The target is phosphoribosylglycinamide formyltransferase 1 from a Pyrinomonadaceae bacterium, possibly just one domain of it. Its site combines an aspartate-rich loop with hydrophobic side chains on neighboring helices and strands.

Target sequence: MRIIKKPLLDAFAGRIINIHPALLPSFPGLNVQKKALEWGVKFSGCTVHFVDDTVDGGPIIVQAAVPVLDDDTPEKLAERILKEEWRIYTEAINLVLSGKYKIDGRRVIRTDG

The starting binder is an antibody Fv: VH: QVQLVQSGAEVKKPGSSVKVSCKASGYTFTRHYMHWVRQAPGQGLEWMGWIKPEDDKTQYNEKFKGRVTITADKSTSTAYMELSSLRSEDTAVYYCARWTISAYYWGQGTTVTVSS VL: DIQMTQSPSSLSASVGDRVTITCKASQNIFLGLAWYQQKPGKAPKSLISSLGLLQSGVPSRFSGSGSGTDFTLTISSLQPEDFATYFCQQRFSDARTFGQGTKVEIK

Co-folded model of the target and the binder:
């Protein structure tokens, strides 16, 4: 497991890869947790994707699904999702730095094993 | 097949404006940025700006800000670049381009000549 | 704004030669560098996308390496169709800056 320092994470964010606290393509944009709860989804999550010149973002690298609980507030859901964001963001950065993947259209295909 | 077909060559006088078109086909026009790049004779490539056709958001190279306007017509899948207050140093080939991480498409180029 | 400096500005080489072109960014761009080939009168052609990925249909004699600020395009065995001008481009920032180009000429 590679430890990724905050300055490296900050330099990556929004420039090479990006993390969004929803299961893209669902709920792009702002106020995601409020929108997810208002829509009544049973699962939300987070998405790490490449930054390219595509509306709604480039190819998805990794996602994590997070259950939406009956007593969730936007804040509780965001906190539960945030734990998964750190995990998959680190995974995505390590994959990108390793180069052990290929891109076929919008599909990121891992070649690390 | 993705294609970007640009308007024909133009000869312009200093102080006038030029508007180059770029008709896109083979993909969903509103889901991709359109870039404009120019190349003066014997020189390198110079990025001018992009447009997001979905919402018409743009970003321009500061060098051209104030003289360049990039627009899009969603109904015809056509992007436009207009450069005003033309000078002789604006003589160049102008390209539109659609770039993703996995695919790079360029128009054929439009030669703009600015001469008195 | 991120400045991209290519070396050399031009070079002369023979068919079969190994050719190396370098590109230096004024700041860390991580893996955000692409390489293009351009022949006279033609639009640029992408060789290597950002992240160092070889584009479809590009011969395997082309390779890109490097990260951070120092990047290299290598042509392992130069072919007649490879005489062209080569450009690097950073896509780390929104202002997609290009290097000034490297002209590869026949010796």
């Amino acid at each position: 497991m590679r430890i990724i320092k905050k300055p490296l994470l900050d330099a990556f964010a929004g420039r090479i890869i990006n993390i969004h606290p929803a299961l893209l393509p669902s709920f792009p944009g702002l106020n995601v947790q409020k929108k997810a709860l208002e829509w009544g989804v049973k699962f939300s999550g987070c998405t790490v994707h490449f930054v390219d010149d595509t509306v709604d973002g480039g190819p998805i690298i990794v996602q994590a699904a997070v259950p939406v609980l009956d007593d969730d507030t936007p804040e509780k859901l965001a906190e539960r999702i945030l734990k998964e964001e750190w995990r998959i963001y680190t995974e995505a950065i390590n994959l990108v730095l390793s180069g052990k993947y290929k891109i076929d259209g919008r599909r990121v295909i891992r070649t690390d094993g | 097949q993705v294609q970007l077909v640009q308007s024909g060559a133009e000869v312009k006088k200093p102080g006038s404006s030029v508007k180059v078109s770029c008709k896109a086909s083979g993909y969903t026009f509103t889901r991709h940025y359109m870039h404009w790049v120019r190349q003066a004779p014997g020189q390198g490539l110079e990025w001018m700006g992009w447009i997001k056709p979905e919402d018409d958001k743009t970003q321009y190279n500061e060098k051209f800000k104030g003289r360049v306007t990039i627009t899009a017509d969603k109904s015809t899948s056509t992007a436009y670049m207009e450069l005003s207050s033309l000078r002789s140093e604006d003589t160049a080939v102008y390209y539109c381009a659609r770039w993703t991480i996995s695919a790079y498409y360029w128009g054929q180029g439009t030669t703009v000549t600015v001469s008195s | 704004d991120i400045q991209m400096t290519q070396s050399p500005s031009s070079l002369s080489a023979s068919v079969g030669d190994r050719v190396t072109i370098t590109c230096k960014a004024s700041q860390n761009i991580f893996l955000g560098l692409a390489w293009y080939q351009q022949k006279p009168g033609k639009a640029p052609k992408s060789l290597i996308s950002s992240l160092g990925l070889l584009q479809s249909g590009v011969p395997s004699r082309f390779s890109g390496s490097g990260s951070g600020t120092d990047f290299t395009l290598t042509i392992s065995s130069l072919q007649p169709e490879d005489f062209a001008t080569y450009f690097c481009q950073q896509r780390f920032s929104d202002a997609r800056t290009f290097g000034q180009g490297t002209k590869v000429e026949i010796k």

All structures and binding effects here are model predictions, so experiments might show something different. Numbering is sequential along each chain, and residues without a chain label belong to the target. Each mutant is made from the best design so far, the incumbent, and compared with it.

What follows from heavy-chain Trp99Asp + Thr100Asp with light-chain Leu51His? The tryptophan grazes Asp53, the threonine grazes Asp52 and Thr54, and the leucine rests on Phe50.

Prediction: The modelled interaction gets far weaker, with no reliable pose. The added carboxylates probably repel the acidic loop, though the histidine may contribute.

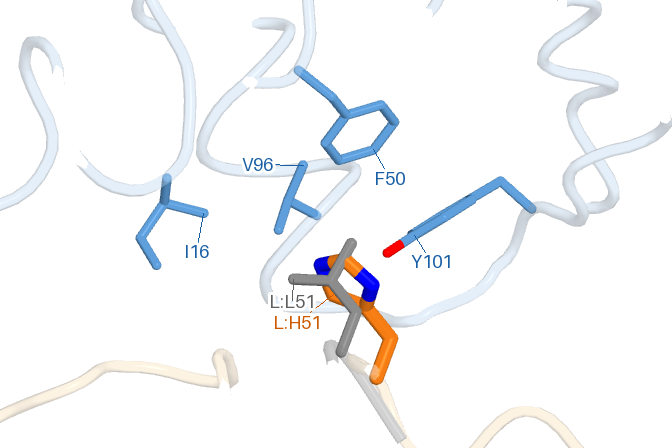
Light-chain Leu51His laid onto the earlier pose near Phe50 and Tyr101, with the old side chain gray, the new orange and target residues blue. Here and below, any dashes link polar atoms that lie close in one sampled model; a bond that most other predictions lack is treated as absent in the text.

How about heavy-chain Tyr33Phe + Trp99Leu with light-chain Phe92Tyr? The tyrosine pairs backbones with Asp53, the tryptophan brushes Asp53, and the phenylalanine lies against Arg15 and Ile16.

Prediction: Modelled binding is about the same, so the incumbent stays. The backbone pairing survives and light-chain Tyr92 hydrogen-bonds to Ala11's backbone, a gain perhaps offset by heavy-chain Ile101 losing its bond to Asp52.

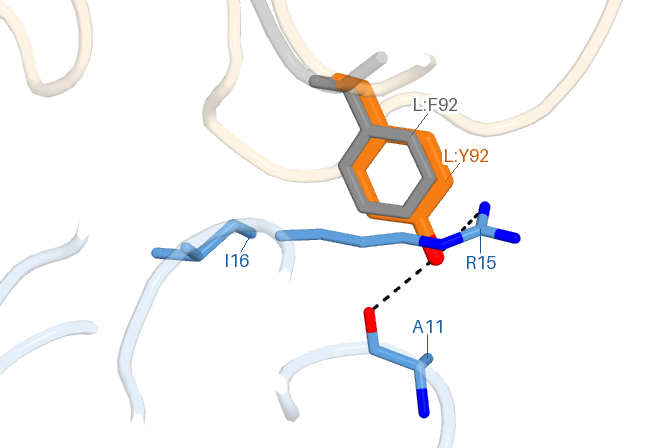
Light-chain Phe92Tyr beside Ala11, Arg15 and Ile16.

What does light-chain Leu31Ile do, where leucine sits against Val96?

Prediction: This mutant is expected to be a stronger binder and becomes the incumbent. Isoleucine only skims Ile16 and Val96, so the contacts leave the gain unexplained.

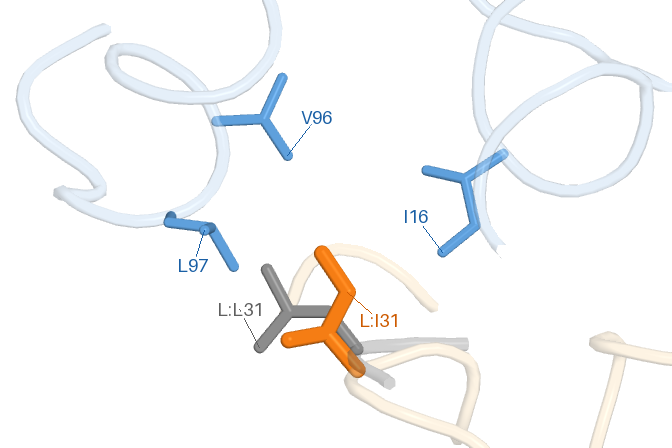
Light-chain Leu31Ile near Ile16 and Val96.

Does heavy-chain Ile101Leu matter, given that this CDR-H3 isoleucine touches Pro59 and Ile103?

Prediction: The modelled interaction is essentially unchanged, and the swap is dropped. Leucine meets Phe50 and Asp52 instead, apparently an even trade.

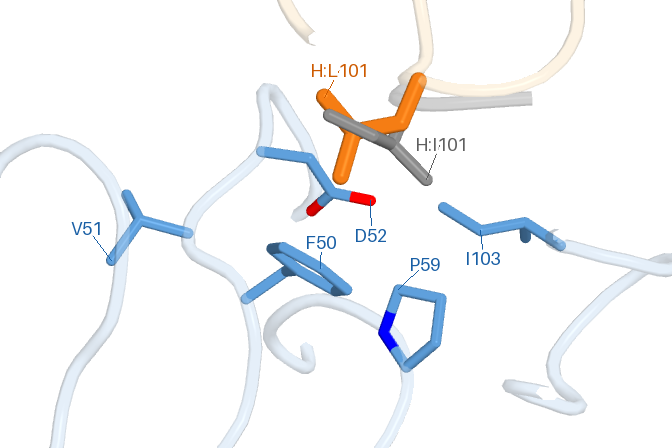
Heavy-chain Ile101Leu among Phe50, Pro59 and Ile103.

What of heavy-chain Ser102Arg with light-chain Ile31Val + Leu51Ile? The serine skims Ile103 and Gly105, the isoleucine skims Ile16 and Val96, and the leucine meets Phe50.

Prediction: Expected binding is much weaker, and no dependable pose emerges. Arginine may be too bulky here, but its effect cannot be separated from the other swaps.

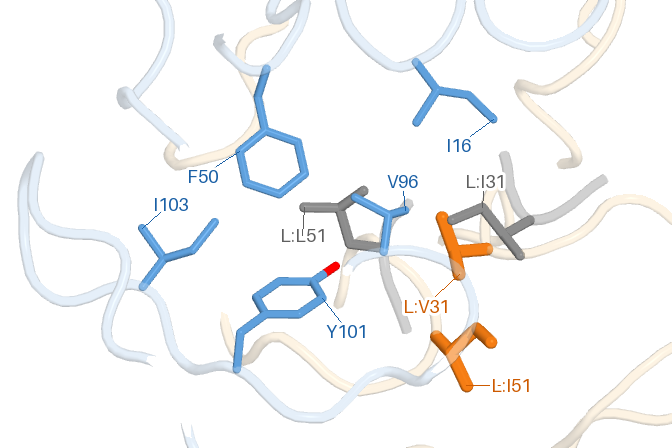
Light-chain Ile31Val + Leu51Ile near Ile16, Phe50 and Val96.

How does heavy-chain Arg31Lys + His32Phe + Tyr33Phe fare? In this CDR-H1 stretch, arginine pairs backbones with Val55 and salt-bridges Asp56, histidine touches Thr54, and tyrosine covers Asp53 and Thr54.

Prediction: The modelled interaction gets stronger, and all three swaps carry forward. The backbone bonds and salt bridge persist, while heavy-chain Lys52 gains contact with Val55 and light-chain Phe92 with Ala11. Less polar rings may be easier to bury against the loop, though no single swap can be credited.

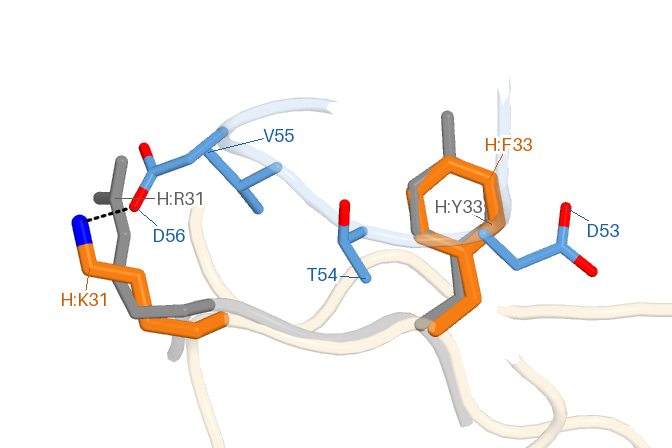
Heavy-chain Arg31Lys + Tyr33Phe along Asp53 to Asp56.

What happens with heavy-chain Lys31Arg + Phe33Leu and light-chain Leu51Phe? The lysine engages Val55 and Asp56, the phenylalanine Asp53 and Thr54, and the leucine Phe50.

Prediction: This is expected to be a weaker binder. Light-chain Phe51 adds contacts with Ile16 and Tyr101, but heavy-chain Leu33 misses Thr54 and heavy-chain Glu54 leaves Val55, suggesting a looser hold on the loop.

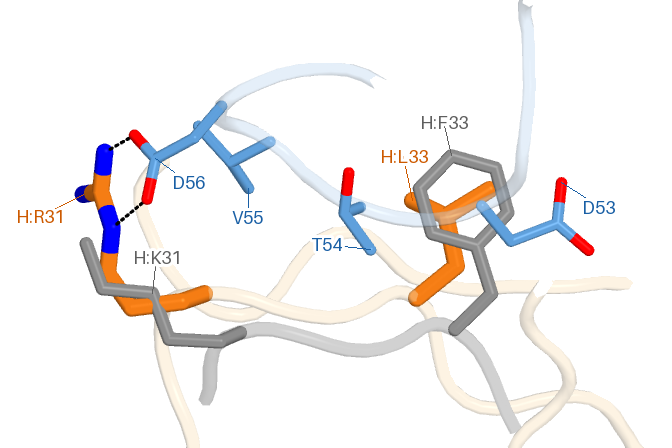
Heavy-chain Lys31Arg + Phe33Leu along Asp53 to Asp56.

And heavy-chain Phe33Asp + Thr100Lys with light-chain Phe30Gly? The heavy-chain ring covers Asp53 and Thr54, the threonine brushes Asp52 and Thr54, and the light-chain ring lies on Leu8, Ala11 and Phe12.

Prediction: Computed binding is far weaker, and the antibody's placement is uncertain. Removing both rings and putting negative charge beside Asp53 are plausible causes.

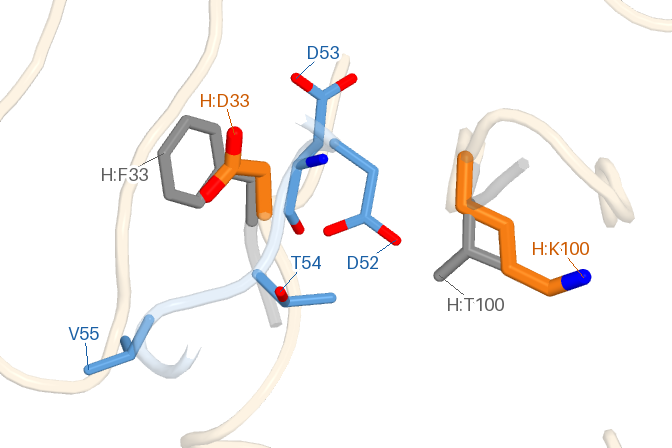
Heavy-chain Phe33Asp + Thr100Lys laid onto the earlier pose near Asp52 and Asp53.

What does heavy-chain Ile101Leu do in this incumbent, where isoleucine contacts Phe50 and Asp52?

Prediction: Modelled binding holds level, and isoleucine stays. Leucine reaches the same partners, which probably explains the tie.

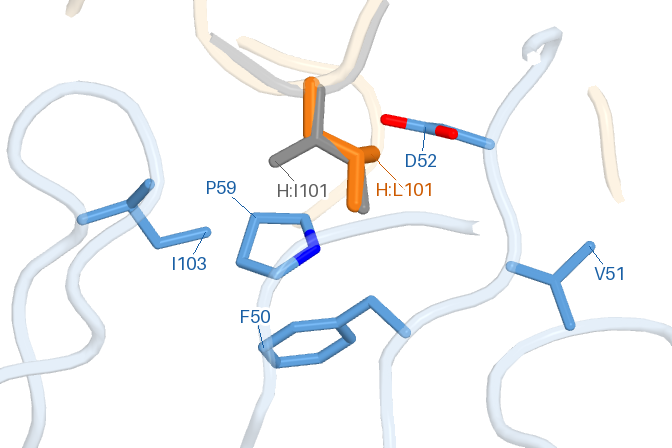
Heavy-chain Ile101Leu beside Phe50 and Asp52.

How about heavy-chain Phe33His, exchanging the ring over Asp53 and Thr54?

Prediction: The modelled interaction gets far weaker. Histidine keeps the backbone bond and packing with Asp53 but loses Thr54. A smaller, more polar ring seems to suit this spot poorly, although the contacts hardly explain so large a drop.

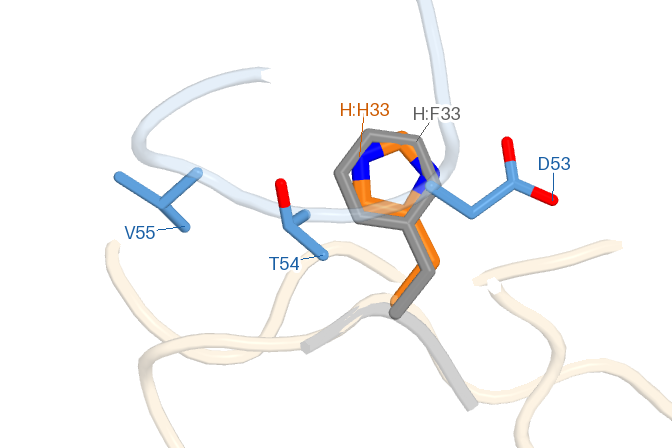
Heavy-chain Phe33His beside Asp53 and Thr54.

What comes of heavy-chain Ile101Leu with light-chain Ile31Leu + Leu51Gln? The heavy-chain isoleucine touches Phe50 and Asp52, the light-chain isoleucine Ile16, and the leucine Phe50.

Prediction: Expected binding is weaker. Glutamine hydrogen-bonds to Tyr101, but light-chain Leu31 gives up Ile16. Undoing the earlier favorable swap at that position probably contributes.

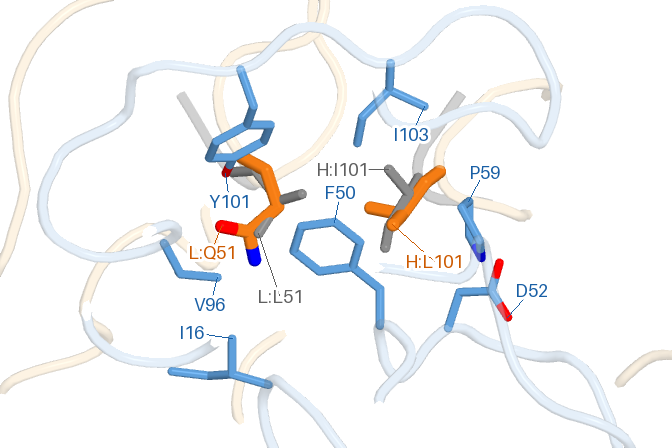
Heavy-chain Ile101Leu and light-chain Leu51Gln around Phe50 and Tyr101.

What about light-chain Gly52Lys + Leu53Val + Phe92Tyr? The glycine has no consistent partner, the leucine meets Tyr101 and Ile103, and the phenylalanine meets Ala11, Arg15 and Ile16.

Prediction: The modelled interaction gets stronger, making this the incumbent. Lysine hydrogen-bonds to the backbones of Gly99 and Tyr101, valine keeps Ile103, and tyrosine bonds to Ala11's backbone. These polar anchors likely help, though none is tested alone.

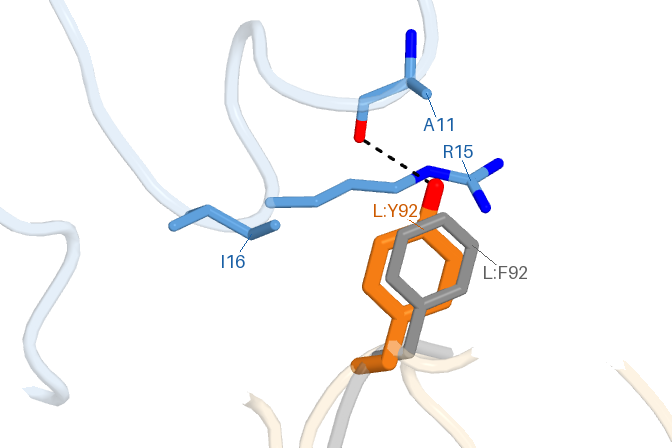
Light-chain Phe92Tyr with Ala11, Arg15 and Ile16.

Where does heavy-chain Thr30Tyr + Ser102Asn with light-chain Ile31Phe lead? The threonine grazes Val55, the serine touches Gly105, and the isoleucine now nestles among Ile16, Phe50 and Val96.

Prediction: The mutant is expected to be a much weaker binder. Tyrosine still only grazes Val55, asparagine bonds to Gly105's backbone, and phenylalanine shifts to Phe12 and Leu97, perhaps because it cannot fit isoleucine's niche.

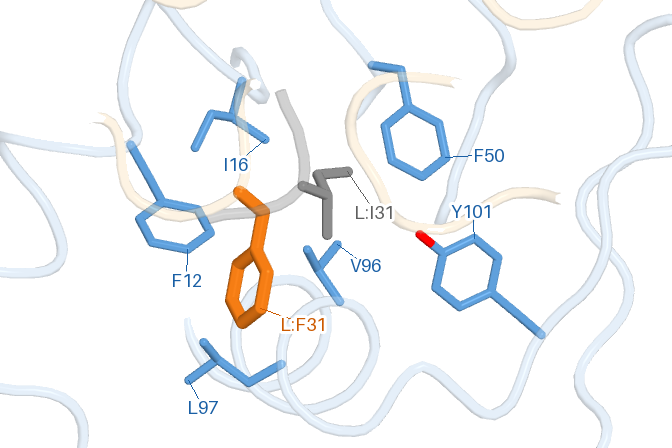
Light-chain Ile31Phe among Phe12, Ile16, Val96 and Leu97.

How does heavy-chain Ile101Glu with light-chain Ile31Val + Arg96His turn out? The heavy-chain isoleucine contacts Phe50, Asp52 and Ile103, the light-chain one contacts Ile16, Phe50 and Val96, and the arginine salt-bridges Asp53.

Prediction: Modelled binding is far weaker, without a trustworthy pose. Charge is a likely culprit, since glutamate arrives beside Asp52 while Asp53 loses a positive partner.

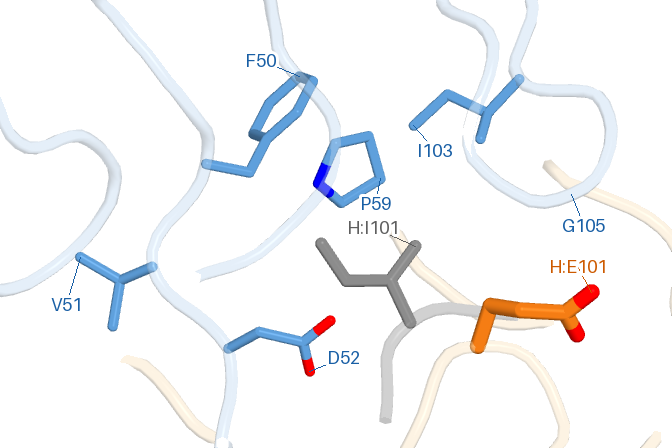
Heavy-chain Ile101Glu laid onto the earlier pose near Phe50, Asp52 and Ile103.

What follows from heavy-chain Phe32Tyr + Ile101Leu with light-chain Tyr92Pro? The phenylalanine rests on Thr54, the isoleucine on Phe50, Asp52 and Ile103, and the tyrosine on Ala11, Arg15 and Ile16.

Prediction: The modelled interaction gets weaker. The new tyrosine keeps Thr54, but proline retains only Arg15, leucine lacks the backbone bond to Asp52, and light-chain Lys52 loses its hydrogen bonds. Any of these losses could matter.

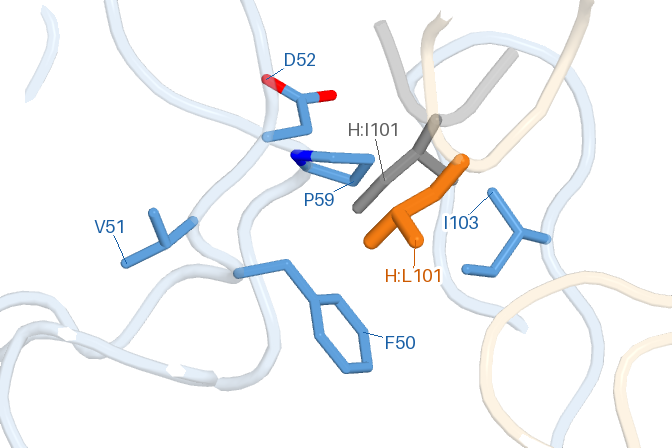
Heavy-chain Ile101Leu near Phe50, Asp52 and Ile103.

And heavy-chain Lys31Arg + Trp99Leu with light-chain Lys52Gly? The heavy-chain lysine engages Val55 and Asp56, the tryptophan brushes Asp52 and Asp53, and the light-chain lysine bonds to Gly99 and Tyr101.

Prediction: A weaker binder is expected. Leucine remains peripheral, arginine holds Val55 without bridging to Asp56, and glycine makes no lasting contact. The missing polar links probably account for the decline.

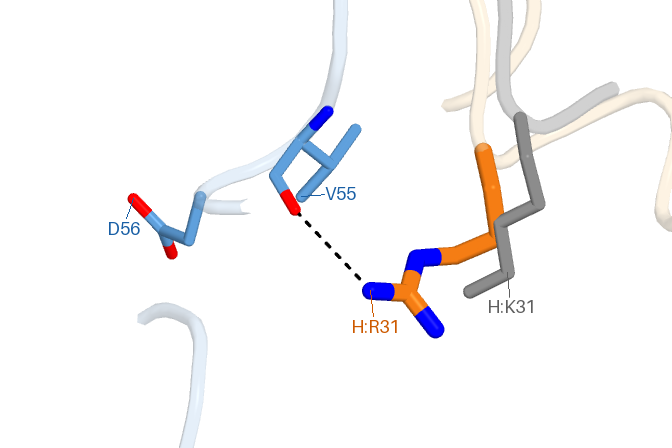
Heavy-chain Lys31Arg beside Val55 and Asp56.

What of heavy-chain Phe32Gly + Phe33Leu with light-chain Phe30Asp? The heavy-chain rings together cover Asp53 and Thr54, while the light-chain ring spans Leu8, Ala11, Phe12 and Ile16.

Prediction: Computed binding is much weaker, and the pose is unresolved. Likely reasons are lost aromatic packing and a carboxylate facing a hydrophobic patch.

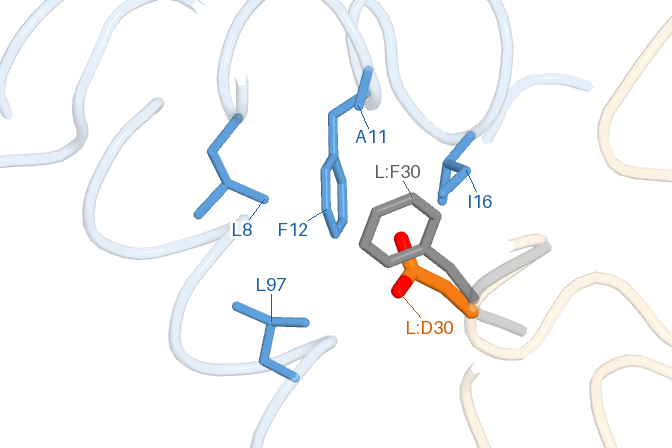
Light-chain Phe30Asp laid onto the earlier pose near Leu8, Ala11 and Phe12.

What does heavy-chain Ile101Leu do alone when isoleucine touches Phe50, Asp52 and Ile103, and its backbone bonds to Asp52?

Prediction: The modelled interaction gets weaker. Leucine keeps those neighbors but loses the hydrogen bond, while heavy-chain Phe33 slips off Thr54 and light-chain Lys52 releases Gly99. A previously neutral swap may cost more once the surrounding fit is closer.

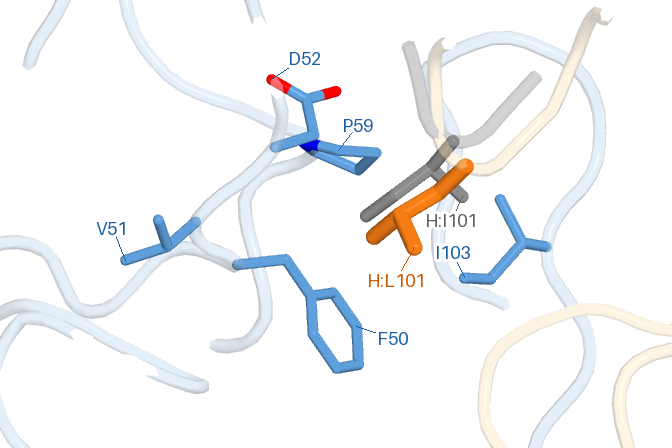
Heavy-chain Ile101Leu among Phe50, Asp52 and Ile103.

The best design overall carries heavy-chain Arg31Lys + His32Phe + Tyr33Phe and light-chain Leu31Ile + Gly52Lys + Leu53Val + Phe92Tyr. Its predicted binding is far stronger than the starting design's, with moderate confidence in the interface.

Final sequence: VH: QVQLVQSGAEVKKPGSSVKVSCKASGYTFTKFFMHWVRQAPGQGLEWMGWIKPEDDKTQYNEKFKGRVTITADKSTSTAYMELSSLRSEDTAVYYCARWTISAYYWGQGTTVTVSS VL: DIQMTQSPSSLSASVGDRVTITCKASQNIFIGLAWYQQKPGKAPKSLISSLKVLQSGVPSRFSGSGSGTDFTLTISSLQPEDFATYFCQQRYSDARTFGQGTKVEIK

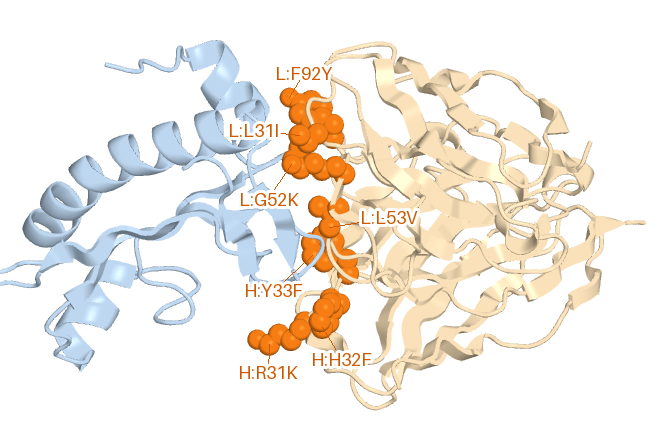
The final complex, with the target pale blue, the binder pale orange and side chains that differ from the start as orange spheres.

The predictions favor a binder that meets the acidic loop with positive charge, backbone pairing and nonpolar rings. Heavy-chain Lys31 pairs with Asp56, while light-chain Arg91 and Arg96 and heavy-chain His35 surround Asp53. Heavy-chain Phe32 and Phe33 cover Thr54, and histidine is a poor substitute for the latter ring.

On the hydrophobic surface, they favor an aromatic at light-chain 30 and isoleucine at both light-chain 31 and heavy-chain 101, where even leucine can cost predicted affinity. At the edges, the favored design uses hydrogen-bond donors that reach the target's backbone, light-chain Lys52 and Tyr92. The predictions discourage acidic side chains near the aspartates or hydrophobic patches, loss of the contacting rings, and extra bulk at light-chain 31 or heavy-chain 102, although these warnings rest on mutants with several swaps.